A tyrosine near the start of a helix, flanked by a leucine and an isoleucine, marked the binding site on the target, a DUF7674 family protein from Burkholderiales genera incertae sedis. The binder was a helical miniprotein of 67 residues. All structures and binding outcomes described here came from computation, and none was measured.

Target sequence: MTQAVQDIQFRATRAGAASVRGAALPLPSDFALFSEAPAPVLHQPQEVMALLAQACPSFAPEWLEHQRAHGHTLLYIAASAFAHHLLSLCKAGDASCFEAVAACLERAFRDGSQAVREFATIGVLEGVQNVWSSDGADADHFRRHLGSEGQRWWQSLTDFWSGKVPYVGYAA

Starting binder: MSIRQQFIEELMKKLSEVADEEEKEKLKKALQEMPSAELAEILAELARDPSEANKKEILKDVLKFVE

Backbone model:
Amino acid sequence: MTQAVQDIQFRATRAGAASVRGAALPLPSDFALFSEAPAPVLHQPQEVMALLAQACPSFAPEWLEHQRAHGHTLLYIAASAFAHHLLSLCKAGDASCFEAVAACLERAFRDGSQAVREFATIGVLEGVQNVWSSDGADADHFRRHLGSEGQRWWQSLTDFWSGKVPYVGYAA
Amino acid sequence: MSIRQQFIEELMKKLSEVADEEEKEKLKKALQEMPSAELAEILAELARDPSEANKKEILKDVLKFVE
Repeated sequence: MTQAVQDIQFRATRAGAASVRGAALPLPSDFALFSEAPAPVLHQPQEVMALLAQACPSFAPEWLEHQRAHGHTLLYIAASAFAHHLLSLCKAGDASCFEAVAACLERAFRDGSQAVREFATIGVLEGVQNVWSSDGADADHFRRHLGSEGQRWWQSLTDFWSGKVPYVGYAA
Repeated sequence: MSIRQQFIEELMKKLSEVADEEEKEKLKKALQEMPSAELAEILAELARDPSEANKKEILKDVLKFVE
């Protein structure tokens, strides 16, 4: 198992948990508050990709081909392919699916397991940030459609990569 | 050498086994631009299934958006 993926996922995973580095830090994530709560509506990361393909039907053929080739593995590559697809739609002037896509991500953040929230953040949102910035595109064309949780995680990623916070999800 | 560069070098080694010379140049460019999370998941997948067929499918994915 690779250390760099574990380090990134560890940092994203700690986004929903209290840091142990200081007094008066925020309490643990919502999962700690719901020890006997029912299972999350979205349990596994591939469910996020399925919902995104439903929200953005023009992506569905690519998601089907990914599943044929890799099953439910290489989901970060699938998320990167989705980020490229959104970019191509943006360049064609077609943002018609962006609000539906953002709504799926909002569901993932509110109703997803820890693994789903990690994938939505460091797979999907970070994928859009990376792919669009590498192209020189203005990611605000997508970011502005995000709901409150989506925008919070988007900003947390930006703050982390610019060095303003020690990990993704850090609360001041 | 950084961990990221170690991942890139290992992936170049494994995927070059199924790449022609033009694909090797594109592969190098693609890996240098790829996020660490993607590099790591490819390495993990190749550890799970090192078959030539799987390498070819992965190479196809990696090169899809190059040029």

In the starting model, the binder's third helix lay against the target's Leu74, Tyr76 and Ile77, while its fourth ran past Arg68, His70, Ala81 and His84. Each mutant was built from, and compared with, the best design so far, called the template. Substitutions always refer to the binder.

The first mutant had glutamine in place of Glu33, a second-helix residue with no steady target contact. This was predicted to destabilize the complex greatly. The binder adopted a different pose, with Gln33 just grazing the target's Trp161. The contacts did not explain so large an effect, and the template was kept.

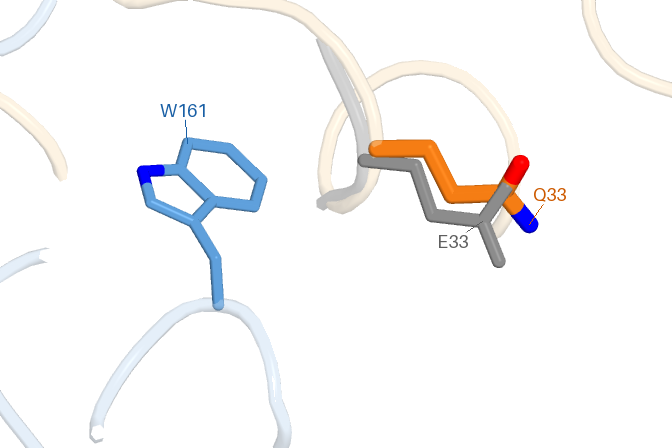
Glutamine in place of Glu33 near target Trp161, binders overlaid, with the old side chain gray, the new one orange and target residues blue. Here and below, any dashes link polar atoms that lie close in one sampled model; a bond that most other predictions lack is treated as absent in the text.

Next came threonine in place of Pro35, which brushed the target's Asn130 from the loop before the third helix. The substitution was predicted to stabilize the complex and entered the template. Thr35 packed against Asn130, and Glu33 gained a backbone hydrogen bond to it. The binder's Glu41 and Phe65 also reached target Leu75 and Ile77, respectively, although Lys64 lost its salt bridge to target Glu62. Removing the proline ring may have let the loop settle closer.

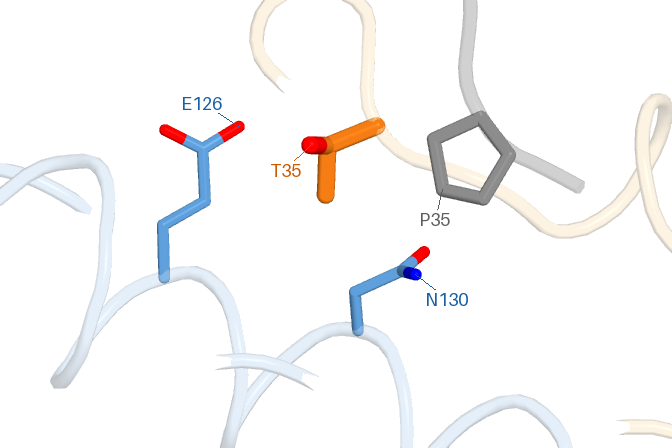
Threonine in place of Pro35, with target Glu126 and Asn130.

Leucine was tried in place of Phe65, whose ring lay on the target's Ile77, Ser80, Ala81 and His84 from the fourth helix. The complex was predicted to be destabilized, so phenylalanine stayed. Leu65 made a backbone hydrogen bond to His84, and Thr35 reached target Glu126, but position 65 no longer touched Ile77. The smaller side chain probably covered this patch less fully.

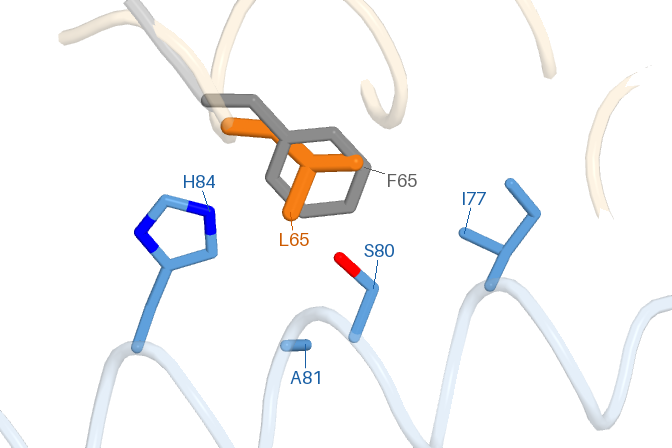
Leucine in place of Phe65, with target Ile77, Ser80, Ala81 and His84.

Another mutant carried arginine in place of Phe7, a first-helix residue resting on the target's Ala12. It was predicted to stabilize the complex and became the template. Arg7 had no steady partner, but the pose shifted and Thr35 gained packing on target Glu126. The benefit was probably indirect, perhaps because releasing Ala12 let the binder sit better elsewhere.

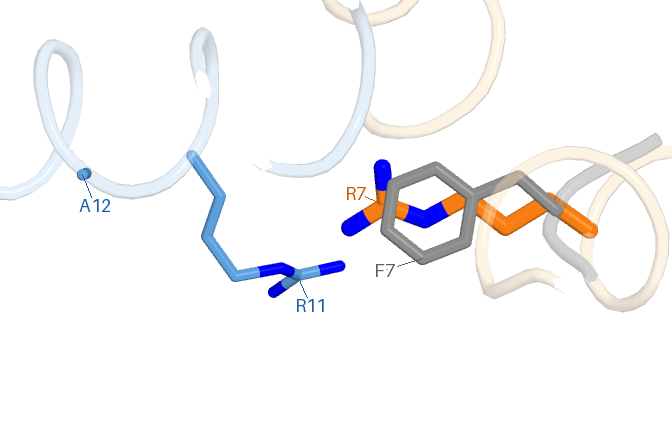
Arginine in place of Phe7, with target Arg11 and Ala12.

Leucine in place of Phe65 was then tested on this template, where the ring still touched target Ile77, Ser80, Ala81 and His84. The prediction was a strongly destabilized complex, and the mutant was dropped. Leu65 retained Ser80, Ala81 and the backbone bond to His84 seen earlier, but the pose moved, and both it and the binder's Asp61 lost Ile77. This again suggested that the ring's reach mattered.

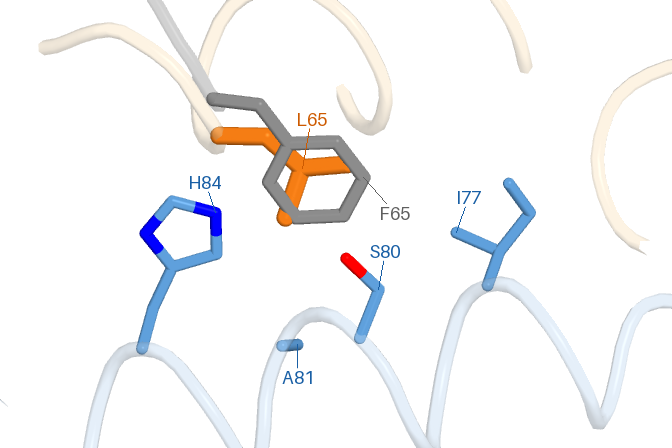
Leucine in place of Phe65 on the Arg7 template, with target Ile77, Ser80, Ala81 and His84.

Threonine was put in place of Lys64, a fourth-helix residue whose salt bridge to target Glu62 was present again in this template. The substitution was predicted to destabilize the complex and was not kept. Thr64 found no steady contact, and Asp61 came away from target Ile77. Losing the charge pair may have contributed, as may threonine's poorer fit in helices.

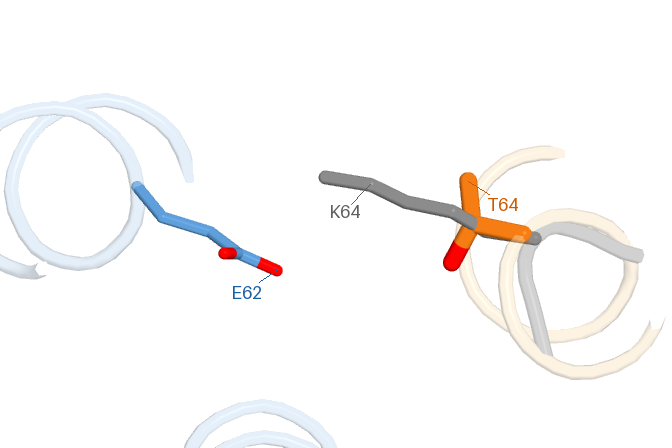
Threonine in place of Lys64, with target Glu62.

One mutant had histidine in place of both Gln32 and Glu38. Gln32, in the second helix, had no steady contact, while Glu38, in the third, packed on target Tyr76 and Ile77 and hydrogen-bonded to Ser80. The pair was predicted to destabilize the complex severely and was discarded. No reliable pose emerged. A ring at position 38 may have fitted poorly, but the two effects could not be separated.

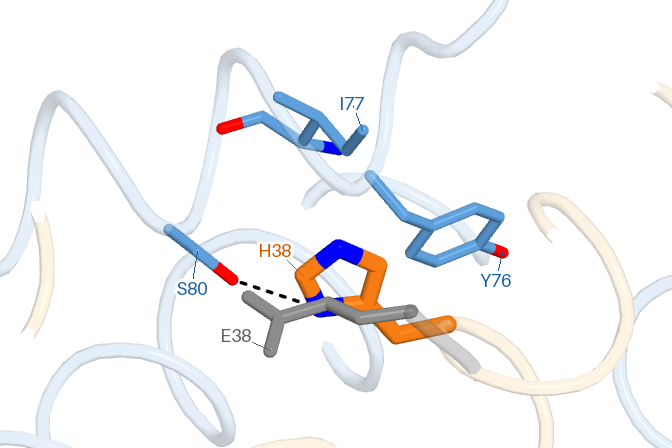
Histidine in place of Glu38, with target Tyr76, Ile77 and Ser80.

Glutamine in place of Glu33 returned alongside glutamate in place of Ser36. Glu33 now had its backbone bond to target Asn130, and Ser36, at the start of the third helix, skimmed target Gln6. Together they were predicted to stabilize the complex, and both were carried forward. Gln33 kept the backbone bond, and Glu36 had no steady contact, leaving the gain unexplained. Given the earlier result, the effect of Gln33 apparently depended on the surrounding sequence.

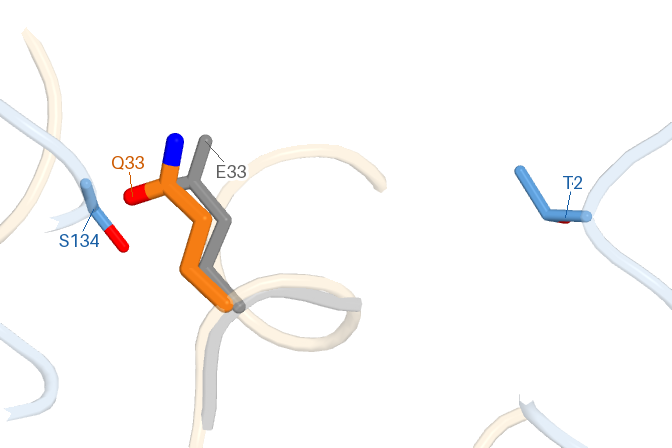
Glutamine in place of Glu33, with target Thr2 and Ser134.

Serine was then introduced in place of both Asp20, a loop residue without steady contacts, and Asp61, which hydrogen-bonded to target His70 and packed on Ile77. The model predicted a stabilized complex, making this the new template. Ser20 stayed clear of the target, and Ser61 held His70 but gave up Ile77. The binder's Met34 now packed on Ile77, and its Glu45 on Thr73. The His70 bond seemed not to need a charge, though neither serine could be credited alone.

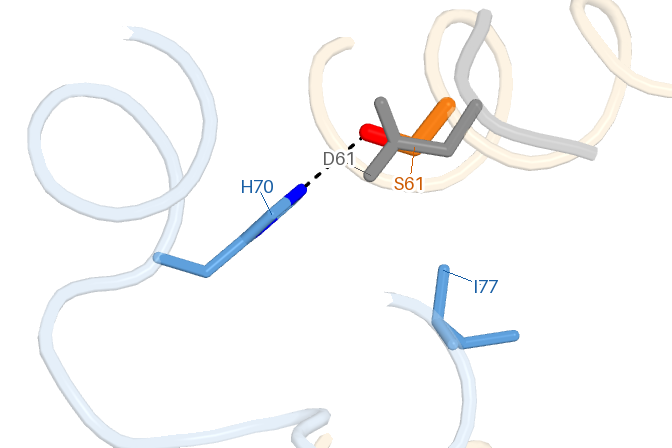
Serine in place of Asp61, with target His70 and Ile77.

The next mutant combined proline in place of Arg7, which had no steady contact, with leucine in place of Glu41. From the third helix, Glu41 hydrogen-bonded to the target backbone at Leu74, Leu75, Tyr76 and Ile77, and packed on Leu74, Leu75 and Tyr76. A large destabilization of the complex was predicted, and the template stood. The binder could not be placed with confidence. A carboxylate suits the free backbone NH groups at the start of a helix, which leucine's side chain cannot satisfy, but proline could also have disrupted the binder's first helix.

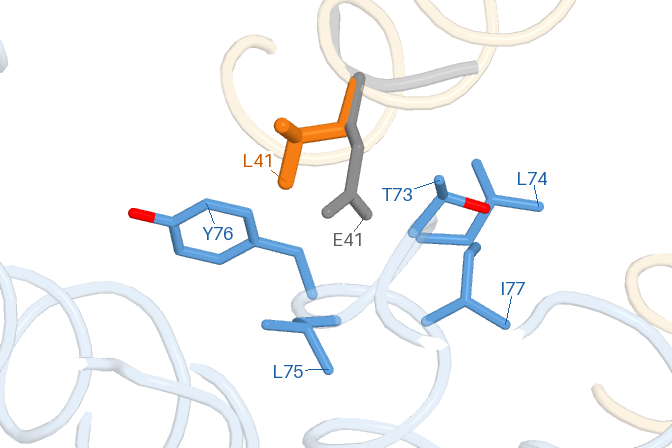
Leucine in place of Glu41, overlaid on the template, with target Thr73 through Ile77.

Leucine in place of Glu41, removing the same backbone-bonding carboxylate, was also paired with tryptophan in place of Thr35, which packed on target Glu126 and Asn130. This mutant was predicted to destabilize the complex sharply and was set aside. Its pose was uncertain. The shared loss of Glu41 was a plausible cause, although tryptophan may have crowded the loop.

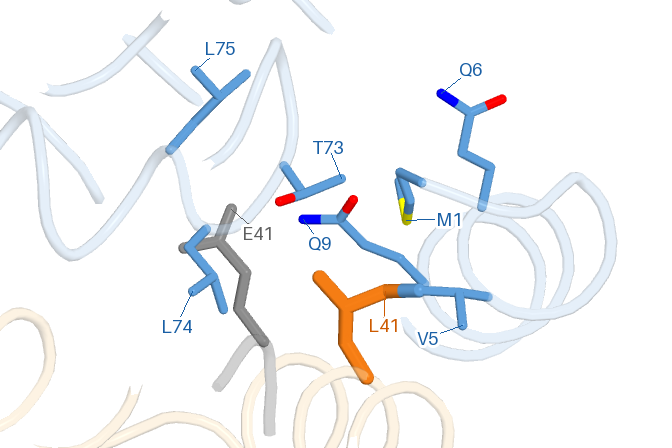
Leucine in place of Glu41, with target Met1, Val5, Gln6, Gln9, Thr73, Leu74 and Leu75.

Asparagine in place of Ser2 came with lysine in place of Glu45. Ser2, near the N-terminus, had no steady contact, whereas Glu45 lay on target Thr73 and Leu74 from the third helix. The complex was predicted to be greatly destabilized, and neither substitution was retained. The model gave no dependable pose. Reversing a charge at the interface seemed the likelier cause, but it was not tested alone.

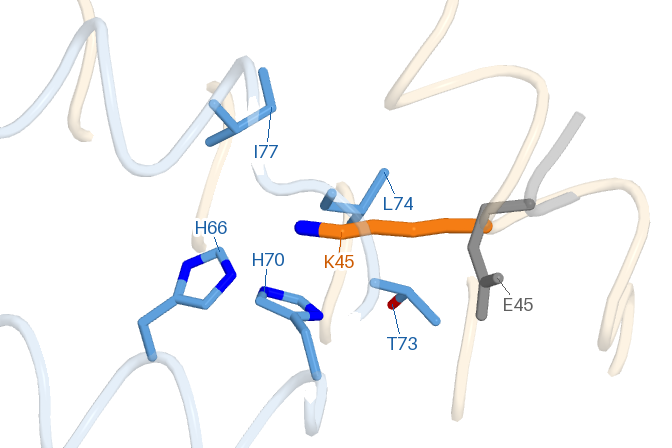
Lysine in place of Glu45, overlaid on the template, with target His66, His70, Thr73, Leu74 and Ile77.

A further mutant had glutamine in place of Arg4, which grazed target Thr2 from the first helix, and leucine in place of Ala37, which sat on target Tyr76 from the third. It was predicted to destabilize the complex and went no further. Gln4 had no steady contact, and Leu37 still touched Tyr76, but the pose shifted. Binder Glu57 gained packing on target Ala69, and Lys60 a salt bridge to target Glu65, while Gln33 and Thr35 lost their hold around Glu126 and Asn130. The larger residue at 37 may have levered that loop away.

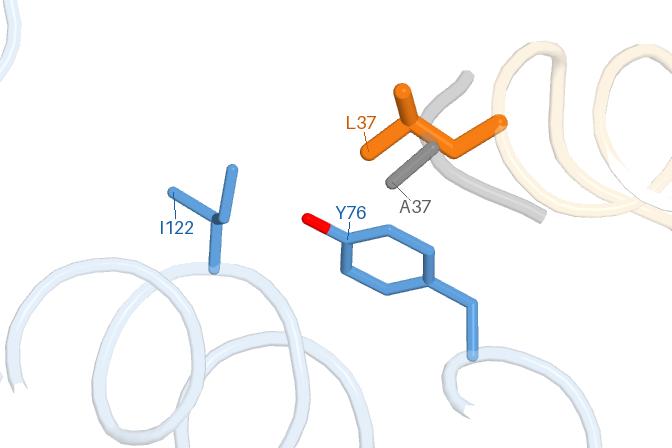
Leucine in place of Ala37, with target Tyr76 and Ile122.

Arginine in place of Glu41 was combined with glutamine in place of Phe65, altering the residues that bonded to the target's Leu74–Ile77 backbone and covered its Ile77–His84 patch. The predicted destabilization of the complex was severe, so the template remained. No trustworthy pose was found. Arginine is poorly suited to accepting backbone hydrogen bonds and glutamine lacks a hydrophobic ring, so either could have been responsible.

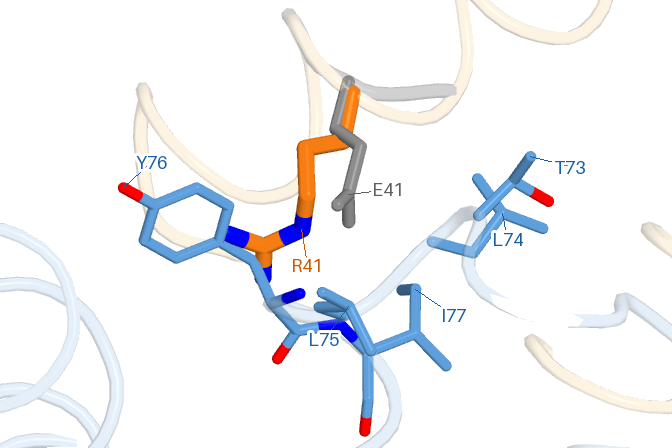
Arginine in place of Glu41, overlaid on the template, with target Thr73 through Ile77.

Valine was tested in place of Glu38, which touched target Tyr76 and Ile77 and hydrogen-bonded to Ser80. The stability of the complex was predicted to be essentially unchanged, and glutamate was kept. Val38 touched only Tyr76. Met34 lost target Ile77, and Glu41 lost its bond to the Leu74 backbone. The Ser80 hydrogen bond therefore appeared dispensable.

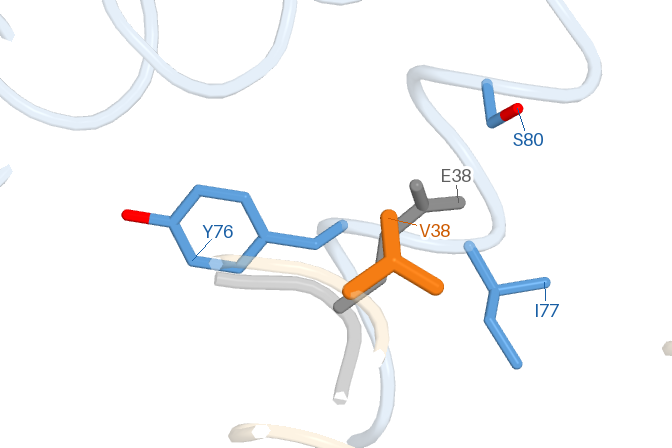
Valine in place of Glu38, with target Tyr76, Ile77 and Ser80.

Leucine in place of Arg7, which lacked a steady partner, was joined by glutamate in place of Ala37, which rested on target Tyr76. These substitutions were predicted to destabilize the complex and were not adopted. Leu7 made no steady contact, and Glu37 kept Tyr76 but lay near the like-charged target Glu126. In the shifted pose, binder Ile42 and Glu57 gained target Leu74 and Ala69, respectively, while Gln33 and Thr35 again came loose. Size at 37, shared with Leu37, was a plausible cause, perhaps compounded by repulsion.

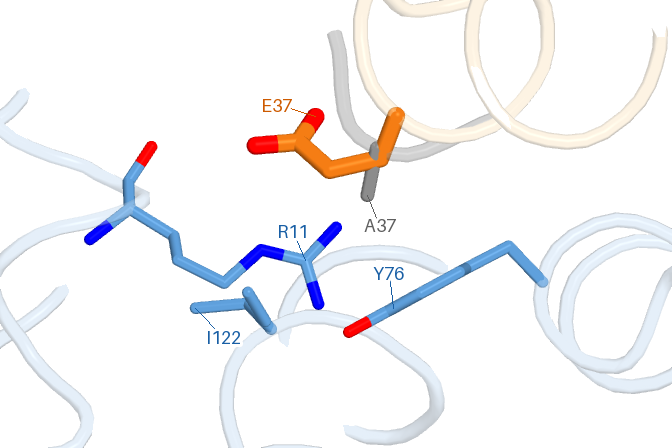
Glutamate in place of Ala37, with target Arg11, Tyr76 and Ile122.

The best design overall carried Arg7, Ser20, Gln33, Thr35, Glu36 and Ser61. It was predicted to form a far more stable complex than the starting binder, with a confidently modelled interface in which Glu36 also packed on target Val5.

Final binder: MSIRQQRIEELMKKLSEVASEEEKEKLKKALQQMTEAELAEILAELARDPSEANKKEILKSVLKFVE

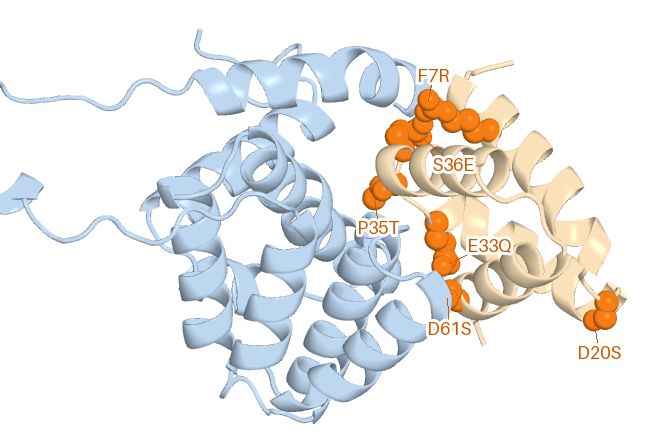
The final complex, with the target pale blue, the binder pale orange and side chains that differ from the start shown as orange spheres.

For this target, the predictions favored a binder anchored by glutamate at 41, facing the Leu74–Ile77 backbone, and an aromatic ring at 65, spanning Ile77 to His84. The ring was tested directly, whereas Glu41 was only ever replaced alongside another residue. They also favored threonine over proline at 35, beside target Glu126 and Asn130, arginine over phenylalanine at 7, and lysine over threonine at 64. Paired substitutions gave weaker support for a small residue at 37 against target Tyr76, glutamate at 45 beside Thr73 and Leu74, and a small hydrogen-bonding residue at 61 for His70. Position 38 accepted glutamate or valine. The changes to avoid, by these predictions, were shrinking Phe65 and, less certainly, removing the carboxylate at 41, enlarging Ala37, or introducing histidine at 38 or lysine at 45.